User: What chemical problem does this site on archaeal 50S ribosomal protein L34e pose for a nanobody?

Expert: It is a mostly helical surface crowded with lysines, beside a short loop. A binder must accommodate their positive tips and greasy stems, along with some glutamates. Every structure here is modelled, and each effect on binding comes from calculation rather than experiment.

User: The target sequence is: MGKVGKGVRCTVTGCGEEAVRSVSPVDVSRAGLKSTSSGRGYLCKNHYKELKKKLRKDKELERMRMTG

The starting nanobody is: EVQLQESGGGLVQAGGSLRLSCAASGSSLSISLAGWYRQAPGKQREVVAVITSAGTAFYVDSVKGRFTISRDNAKNTVYLQMNSLKPEDTAVYYCNVGFFDDDDNEEWGKGTLVTVSS

A model of the two together, with the target as the first chain:
């Protein structure tokens, strides 16, 4: 699933670590990360973990709006 | 080993302002995703604001335009500026921070009480 080829670097601005996942540009935007790529984002392990945590918190933020 | 110290809570009149701080100690790791949550008496803990490692902030609608989350990476500290406070903002406020490492770790502060009087 979202795996990347060897040597691909994290596209988060200022990072450059080896990427371990590719993600959609929509998910990069929803995660609030800044990517140098206009297409798919390539994320190192740490930025991918941050993206996952943020997307989980998105559900909490949306639930509160729905109940209001 | 990692400890979060929240400060800045207190009693304030409606319309007033407070600035909460959350400083991480006991670790040299950089903060990744950080946020502020609150829990009012008899209610479930709810997210208030989050800020990413890139500095991008997100807010629940009830605080948009009144609260500002920010971070100082050099101090491993996260802030919540709360303006135009309302009695319904009365709650214990908790910071929640993740760290860049190999594990999916995050830490919670002990909480700081904010009381907004009418």
């Amino acid at each position: 699933m979202g795996k990347v080829g060897k040597g691909v670097r994290c596209t988060v601005t200022g990072c450059g670590e080896e990427a371990v996942r590719s993600v959609s540009p929509v998910d990069v935007s929803r995660a609030g990360l800044k990517s140098t790529s206009s297409g798919r984002g390539y994320l190192c392990k740490n930025h991918y973990k941050e993206l996952k945590k943020k997307l989980r918190k998105d559900k909490e933020l949306e639930r509160m709006r729905m109940t209001g | 080993e990692v400890q979060l110290q929240e400060s800045g809570g207190g009693l304030v009149q409606a319309g007033g302002s407070l600035r909460l701080s959350c400083a991480a100690s006991g670790s040299s790791l950089s903060i990744s995703l950080a946020g502020w949550y609150r829990q009012a008496p008899g209610k479930q803990r709810e997210v208030v604001a989050v800020i990413t490692s890139a500095g991008t902030a997100f807010y629940v609608d009830s605080v948009k335009g009144r609260f500002t989350i920010s971070r100082d990476n050099a101090k491993n500290t996260v802030y919540l500026q709360m303006n135009s406070l309302k009695p319904e903002d009365t709650a214990v406020y908790y910071c929640n921070v993740g760290f860049f490492d190999d594990d999916d770790n995050e830490e919670w502060g002990k909480g700081t009480l904010v009381t907004v009087s009418s």

How are the steps compared?

Expert: Each step makes swaps in the reference, the best binder so far, and is judged against it. Numbering runs sequentially along each chain, without an antibody scheme.

User: Is binding lost with glutamate in place of Tyr59 and tyrosine in place of Phe100?

Expert: Yes, predicted binding declines. Previously, Tyr59 in CDR2 grazes target Leu61, and Phe100 in CDR3 rests against target Asn46 and His47. The variant has no reliable pose, so the cause is unclear.

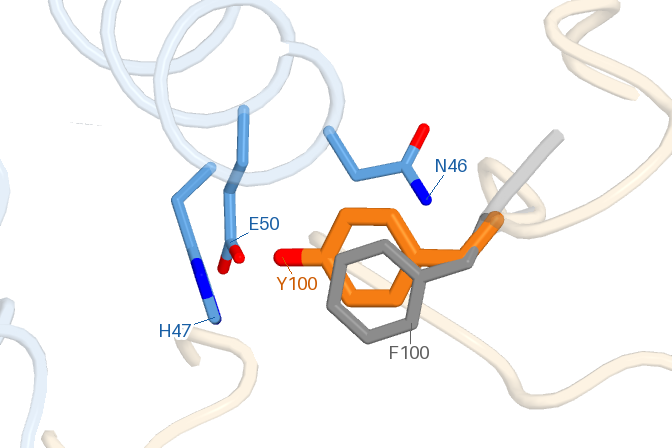
Tyrosine (orange) in place of Phe100 (gray), overlaid on the reference pose near target Asn46 and His47 (blue). In every panel, a dashed line is a polar contact in that particular model; the text counts only contacts that most of the models share.

User: Are glycine in place of Ser32, valine in place of Phe58 and asparagine in place of Gly98 bad news?

Expert: Yes, very bad news in the prediction. Originally, Ser32 and Gly98 skim target Glu50 and Lys53 respectively, while Phe58 in CDR2 lies against target Gly32 and Lys54. No dependable pose emerges to implicate any one swap.

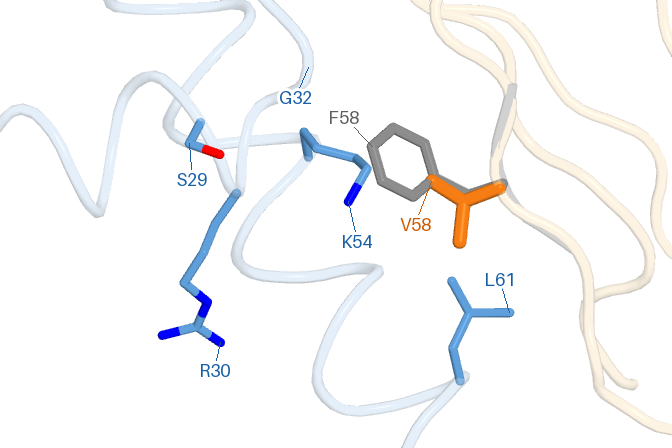
Valine in place of Phe58, overlaid on the reference pose near target Gly32 and Lys54.

User: Are asparagine in place of Gly98, serine in place of Asp101 and aspartate in place of Asn105 favourable?

Expert: Yes, they are predicted to be favourable, and this becomes the reference. Within CDR3, Asn98 packs against and hydrogen-bonds to target Lys53, which glycine only brushes. Position 101 trades a faint touch on target Asn46 for a backbone hydrogen bond to target Lys49, while Asp102 loses its own. Asp105 makes no lasting contact. An amide suits lysine's tip, but the credit is shared.

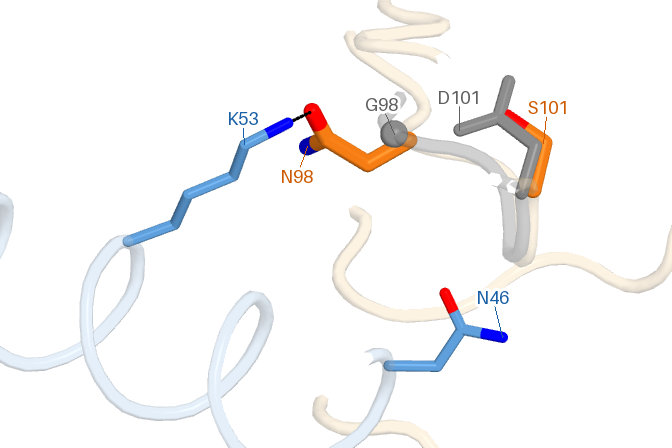
Serine in place of Asp101 and asparagine in place of Gly98, with target Asn46 and Lys53.

User: Would asparagine in place of Ser53 and glycine in place of Asp104 destabilise the complex?

Expert: Yes, it is likely destabilised severely. Ser53 in CDR2 hydrogen-bonds to target Glu50 through both backbone and side chain, and Asp104 forms a salt bridge with target Lys53. The new pose is uncertain, but glycine cannot supply that charge.

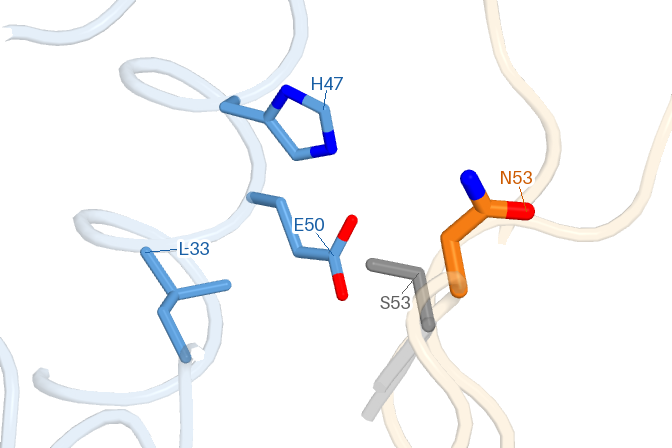
Asparagine in place of Ser53, with target His47 and Glu50.

User: Does binding drop with asparagine in place of Phe58 and glutamate in place of Asp102?

Expert: Yes, predicted binding drops sharply, with no trustworthy pose. Asp102 only skims target Lys45 and Lys49, so replacing the ring against target Lys54 with a polar amide may be the costlier swap.

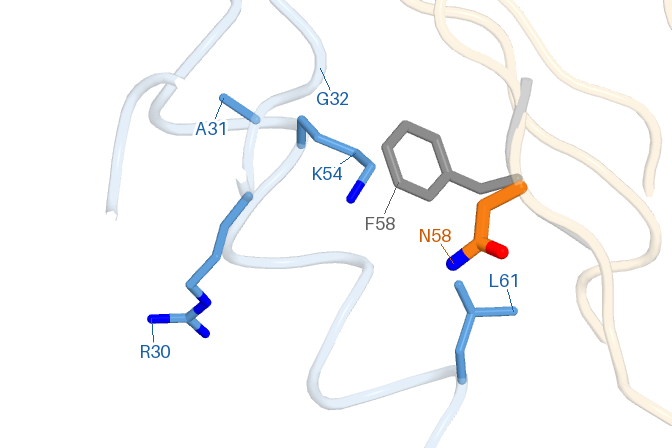
Asparagine in place of Phe58, overlaid on the reference pose near target Gly32 and Lys54.

User: Is it bad news to put arginine in place of Ser53 and glycine in place of Phe58?

Expert: Yes, the model makes it very bad news. Arg53 keeps only the backbone bond to target Glu50, despite their opposite charges, and Gly58 merely grazes target Leu61. The binder shifts, and Thr52 loses its hold on target Gly32.

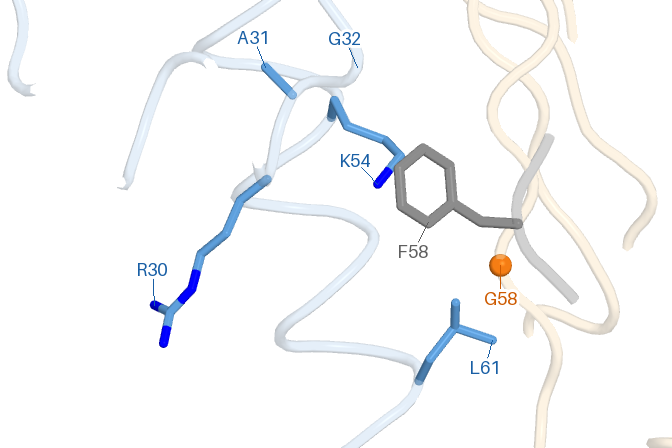
Glycine in place of Phe58, with target Gly32, Lys54 and Leu61.

User: Would leucine in place of both Thr52 and Thr56, with glutamate in place of Asp104, be favourable?

Expert: No, the prediction is strongly unfavourable, without a settled pose. Both CDR2 threonines hydrogen-bond to the backbone of target Gly32, and leucine lacks the hydroxyl for that. Lengthening Asp104 may also disturb its salt bridge.

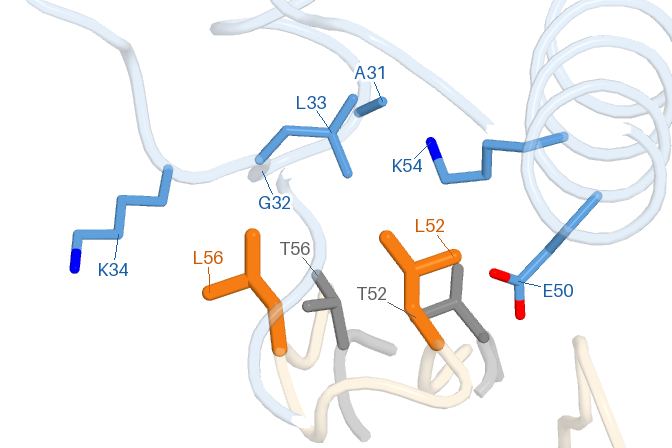
Leucine in place of Thr52 and Thr56, with target Gly32 and Lys54.

User: Would you expect glutamate in place of Phe58 and glycine in place of Ser101 to destabilise the complex?

Expert: Yes, it is likely destabilised. Gly101 keeps the backbone bond to target Lys49 and adds one to target Asn46. Glu58, however, only brushes target Lys54, Asp58 and Leu61, suggesting that charge substitutes poorly for nonpolar packing here.

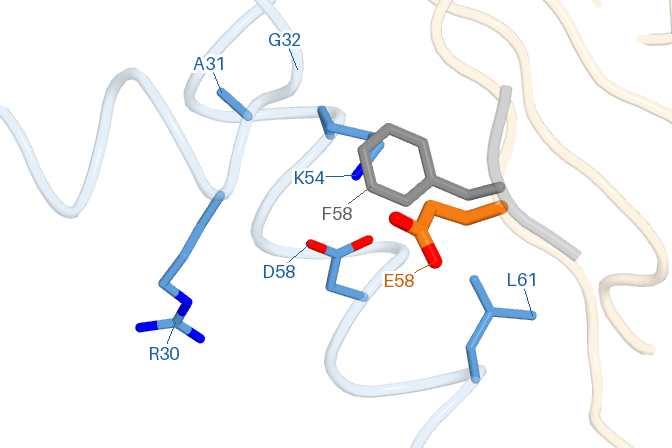
Glutamate in place of Phe58, with target Lys54, Asp58 and Leu61.

User: Is binding lost with lysine in place of Leu33 and tryptophan in place of Asn98?

Expert: Yes, predicted binding falls steeply, and no clear pose forms. The binder's Leu33, in CDR1, nestles against target Glu50, Lys53 and Lys54, where another positive charge could be repelled. Tryptophan also removes the amide that bonds to target Lys53.

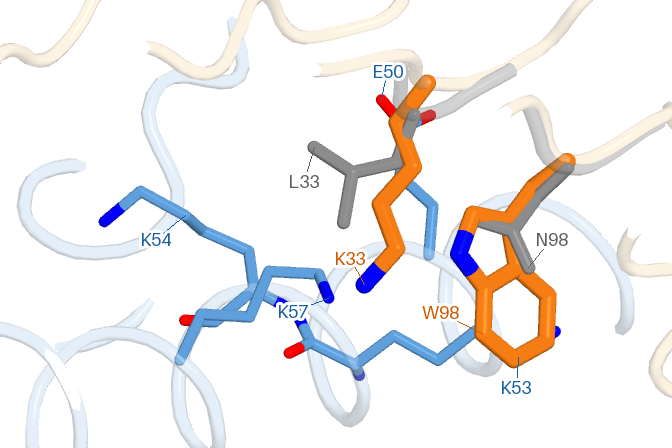
Lysine in place of binder Leu33 and tryptophan in place of Asn98, overlaid on the reference pose near target Lys53 and Lys54.

User: Are lysine in place of Ser53, glutamine in place of Asn98 and serine in place of Phe100 bad news?

Expert: Yes, very bad news as modelled. The swaps alter contacts with target Glu50, Lys53 and His47 at once, and without a credible pose their effects cannot be separated.

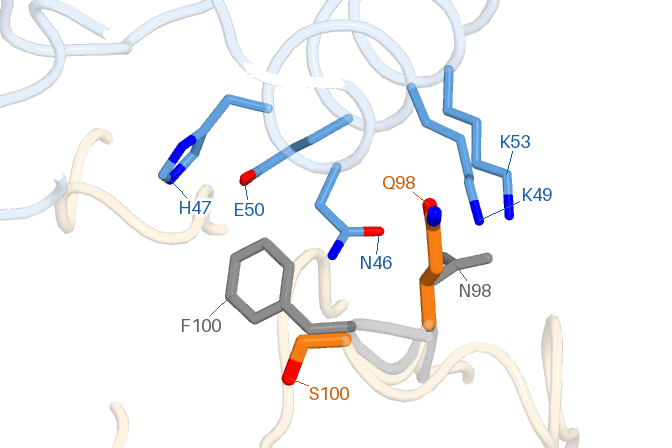
Glutamine in place of Asn98 and serine in place of Phe100, overlaid on the reference pose near target His47 and Lys53.

User: Are serine in place of Ala54, aspartate in place of Asn98 and alanine in place of Phe100 favourable?

Expert: They are predicted to be neutral, so the reference stays. Ser54 adds a hydrogen bond to the backbone of target Lys34, which alanine only leans on. Asp98 turns the bond to target Lys53 into a salt bridge. Ala100 still touches target Asn46 but loses target His47. Gains and losses may cancel.

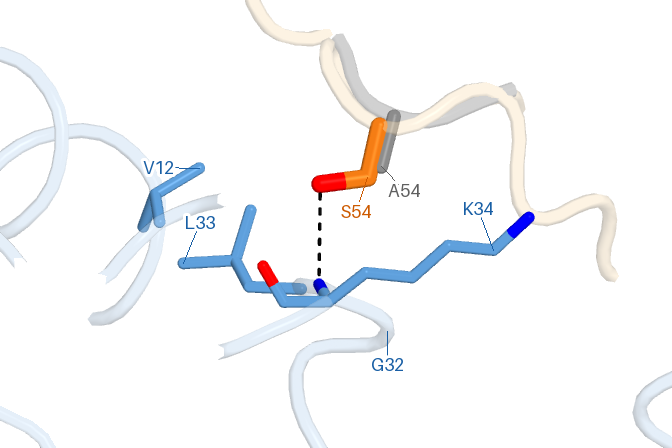
Serine in place of Ala54, with target Leu33 and Lys34.

User: Would valine in place of Phe58 and aspartate in place of Glu106 destabilise the complex?

Expert: No, it is likely stabilised, and this becomes the reference. Val58 gives up target Gly32 but packs against target Lys54 and Leu61, staying nonpolar. Asp106 forms a salt bridge with target Lys53, where glutamate has no stable contact. Valine also appears in the second step, so its effect seems to depend on accompanying swaps.

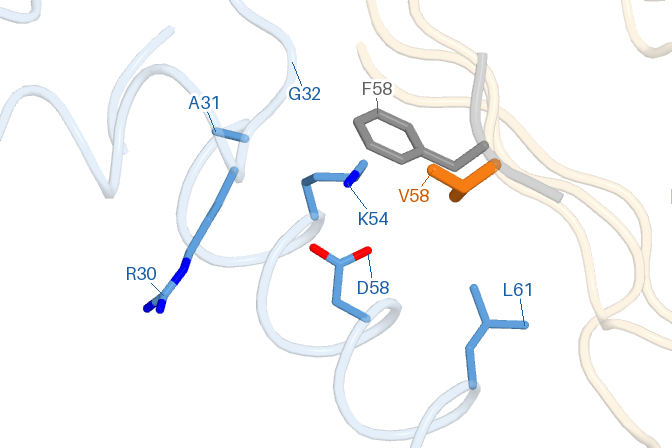
Valine in place of Phe58, with target Lys54 and Leu61.

User: Does binding decline with tyrosine in place of Val50, lysine in place of Ser53 and glutamine in place of Asn98?

Expert: Yes, predicted binding declines heavily, leaving the pose unresolved. In the reference, Val50 sits against target Lys57, Ser53 bonds to target Glu50, and Asn98 now bonds to target Lys49. All three replacements are larger, so crowding is plausible.

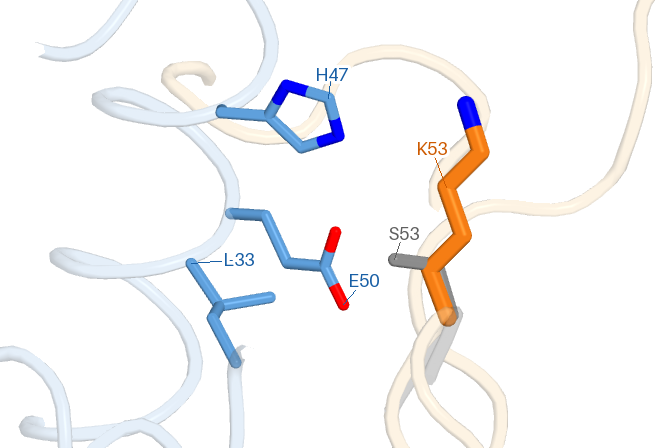
Lysine in place of Ser53, overlaid on the reference pose near target His47 and Glu50.

User: Are isoleucine in place of Val50 and asparagine in place of Thr52 bad news?

Expert: Yes, the prediction is very bad news, with no convincing pose. Isoleucine adds bulk beside target Lys57, and asparagine may not reproduce threonine's combination of bonding to target Gly32 and packing against target Lys54.

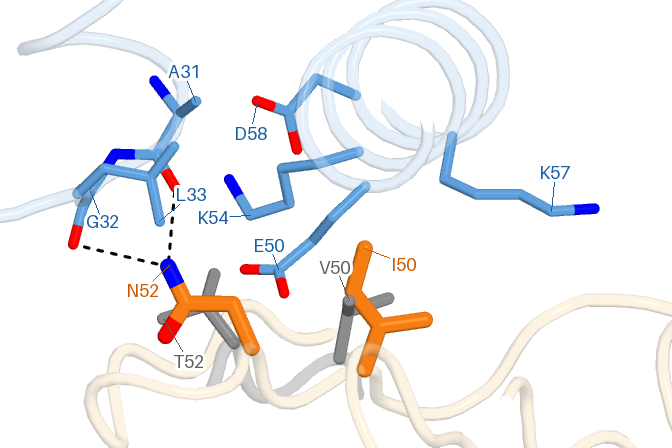
Asparagine in place of Thr52 and isoleucine in place of Val50, with target Gly32, Lys54 and Lys57.

User: Is tryptophan in place of Phe100, with valine in place of Ser101, a favourable change?

Expert: No, it is predicted to be highly unfavourable. Phe100 touches target Asn46 and His47, while Ser101's backbone bonds to target Asn46 and Lys49. Extra bulk might distort this loop, though no firm pose shows it.

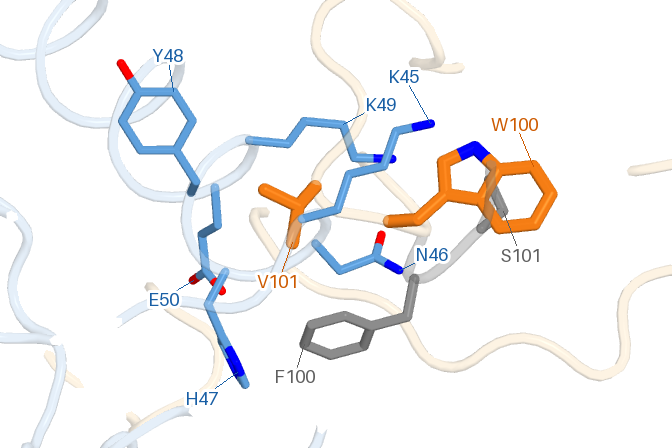
Tryptophan in place of Phe100 and valine in place of Ser101, overlaid on the reference pose near target Asn46, His47 and Lys49.

User: Would arginine in place of Ser30 and glycine in place of Ser32 destabilise the complex?

Expert: No, it is likely stabilised, and both CDR1 swaps carry forward. Their own contacts do not explain why: position 30 still has no persistent partner, and position 32 still grazes target Glu50. The effect may be indirect, since binder Leu33 gains packing against target Glu50, and Asn98 against target Lys49.

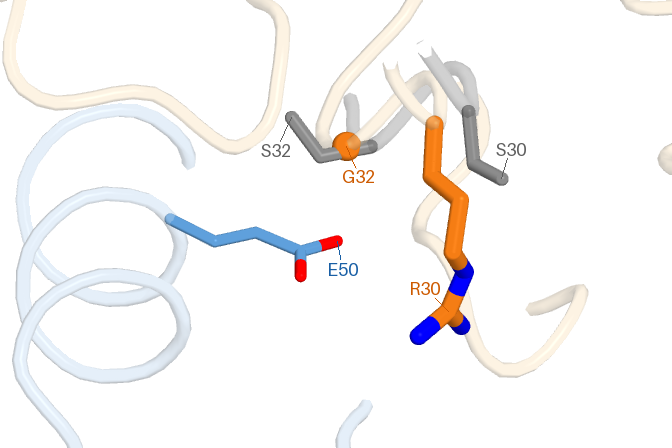
Glycine in place of Ser32 and arginine in place of Ser30, with target Glu50.

User: Is binding lost with aspartate in place of Leu33, leucine in place of Phe100 and methionine in place of Asp103?

Expert: Yes, predicted binding falls greatly, and the pose is undetermined. Aspartate puts charge where binder Leu33 packs against target Glu50 and several lysines. The other swaps may disturb Phe100's contact with target His47 and Asp103's backbone bond to target Lys49.

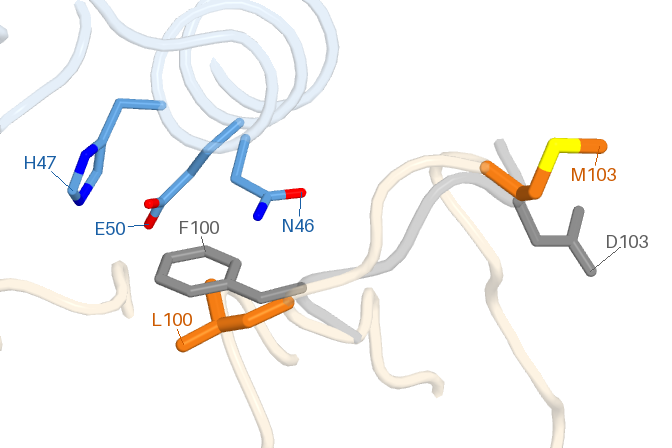
Methionine in place of Asp103 and leucine in place of Phe100, overlaid on the reference pose near target Asn46 and His47.

User: Which design comes out best?

Expert: The one carrying Arg30, Gly32, Val58, Asn98, Ser101, Asp105 and Asp106, predicted to bind far better than the start, with a confidently modelled interface: EVQLQESGGGLVQAGGSLRLSCAASGSSLRIGLAGWYRQAPGKQREVVAVITSAGTAVYVDSVKGRFTISRDNAKNTVYLQMNSLKPEDTAVYYCNVNFFSDDDDDEWGKGTLVTVSS

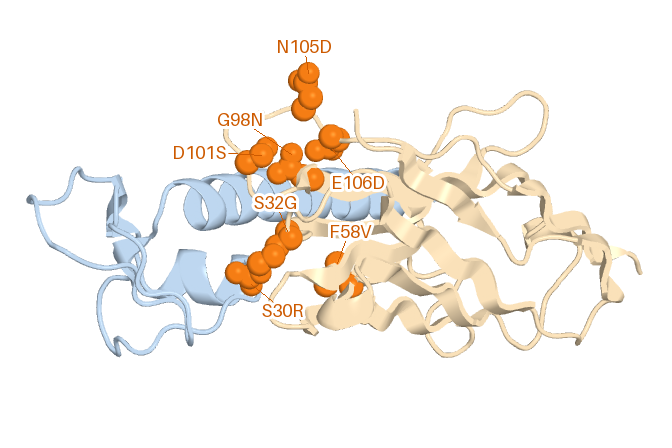
The final complex, with the target pale blue, the binder pale orange and changed side chains as orange spheres.

User: What does this target want from a binder?

Expert: The predictions favour compact nonpolar side chains at binder positions 33, 50 and 58 against the target's lysine-rich helix, with framework Val47 and Val60 meeting target Leu61. They favour small hydroxyl residues in CDR2: Thr52 and Thr56 for the backbone of target Gly32, and Ser53 for target Glu50. In CDR3, they favour asparagine or aspartate at 98, backbone bonds to target Lys49, and aspartates at 102 and 106, pairing with target Lys45 and with target Lys53 and Lys57 respectively.

They disfavour charge at binder position 33, polar residues or glycine at 58, and larger side chains at 50, 52, 53, 98 and 100. Because the swaps come in groups, each preference remains an inference.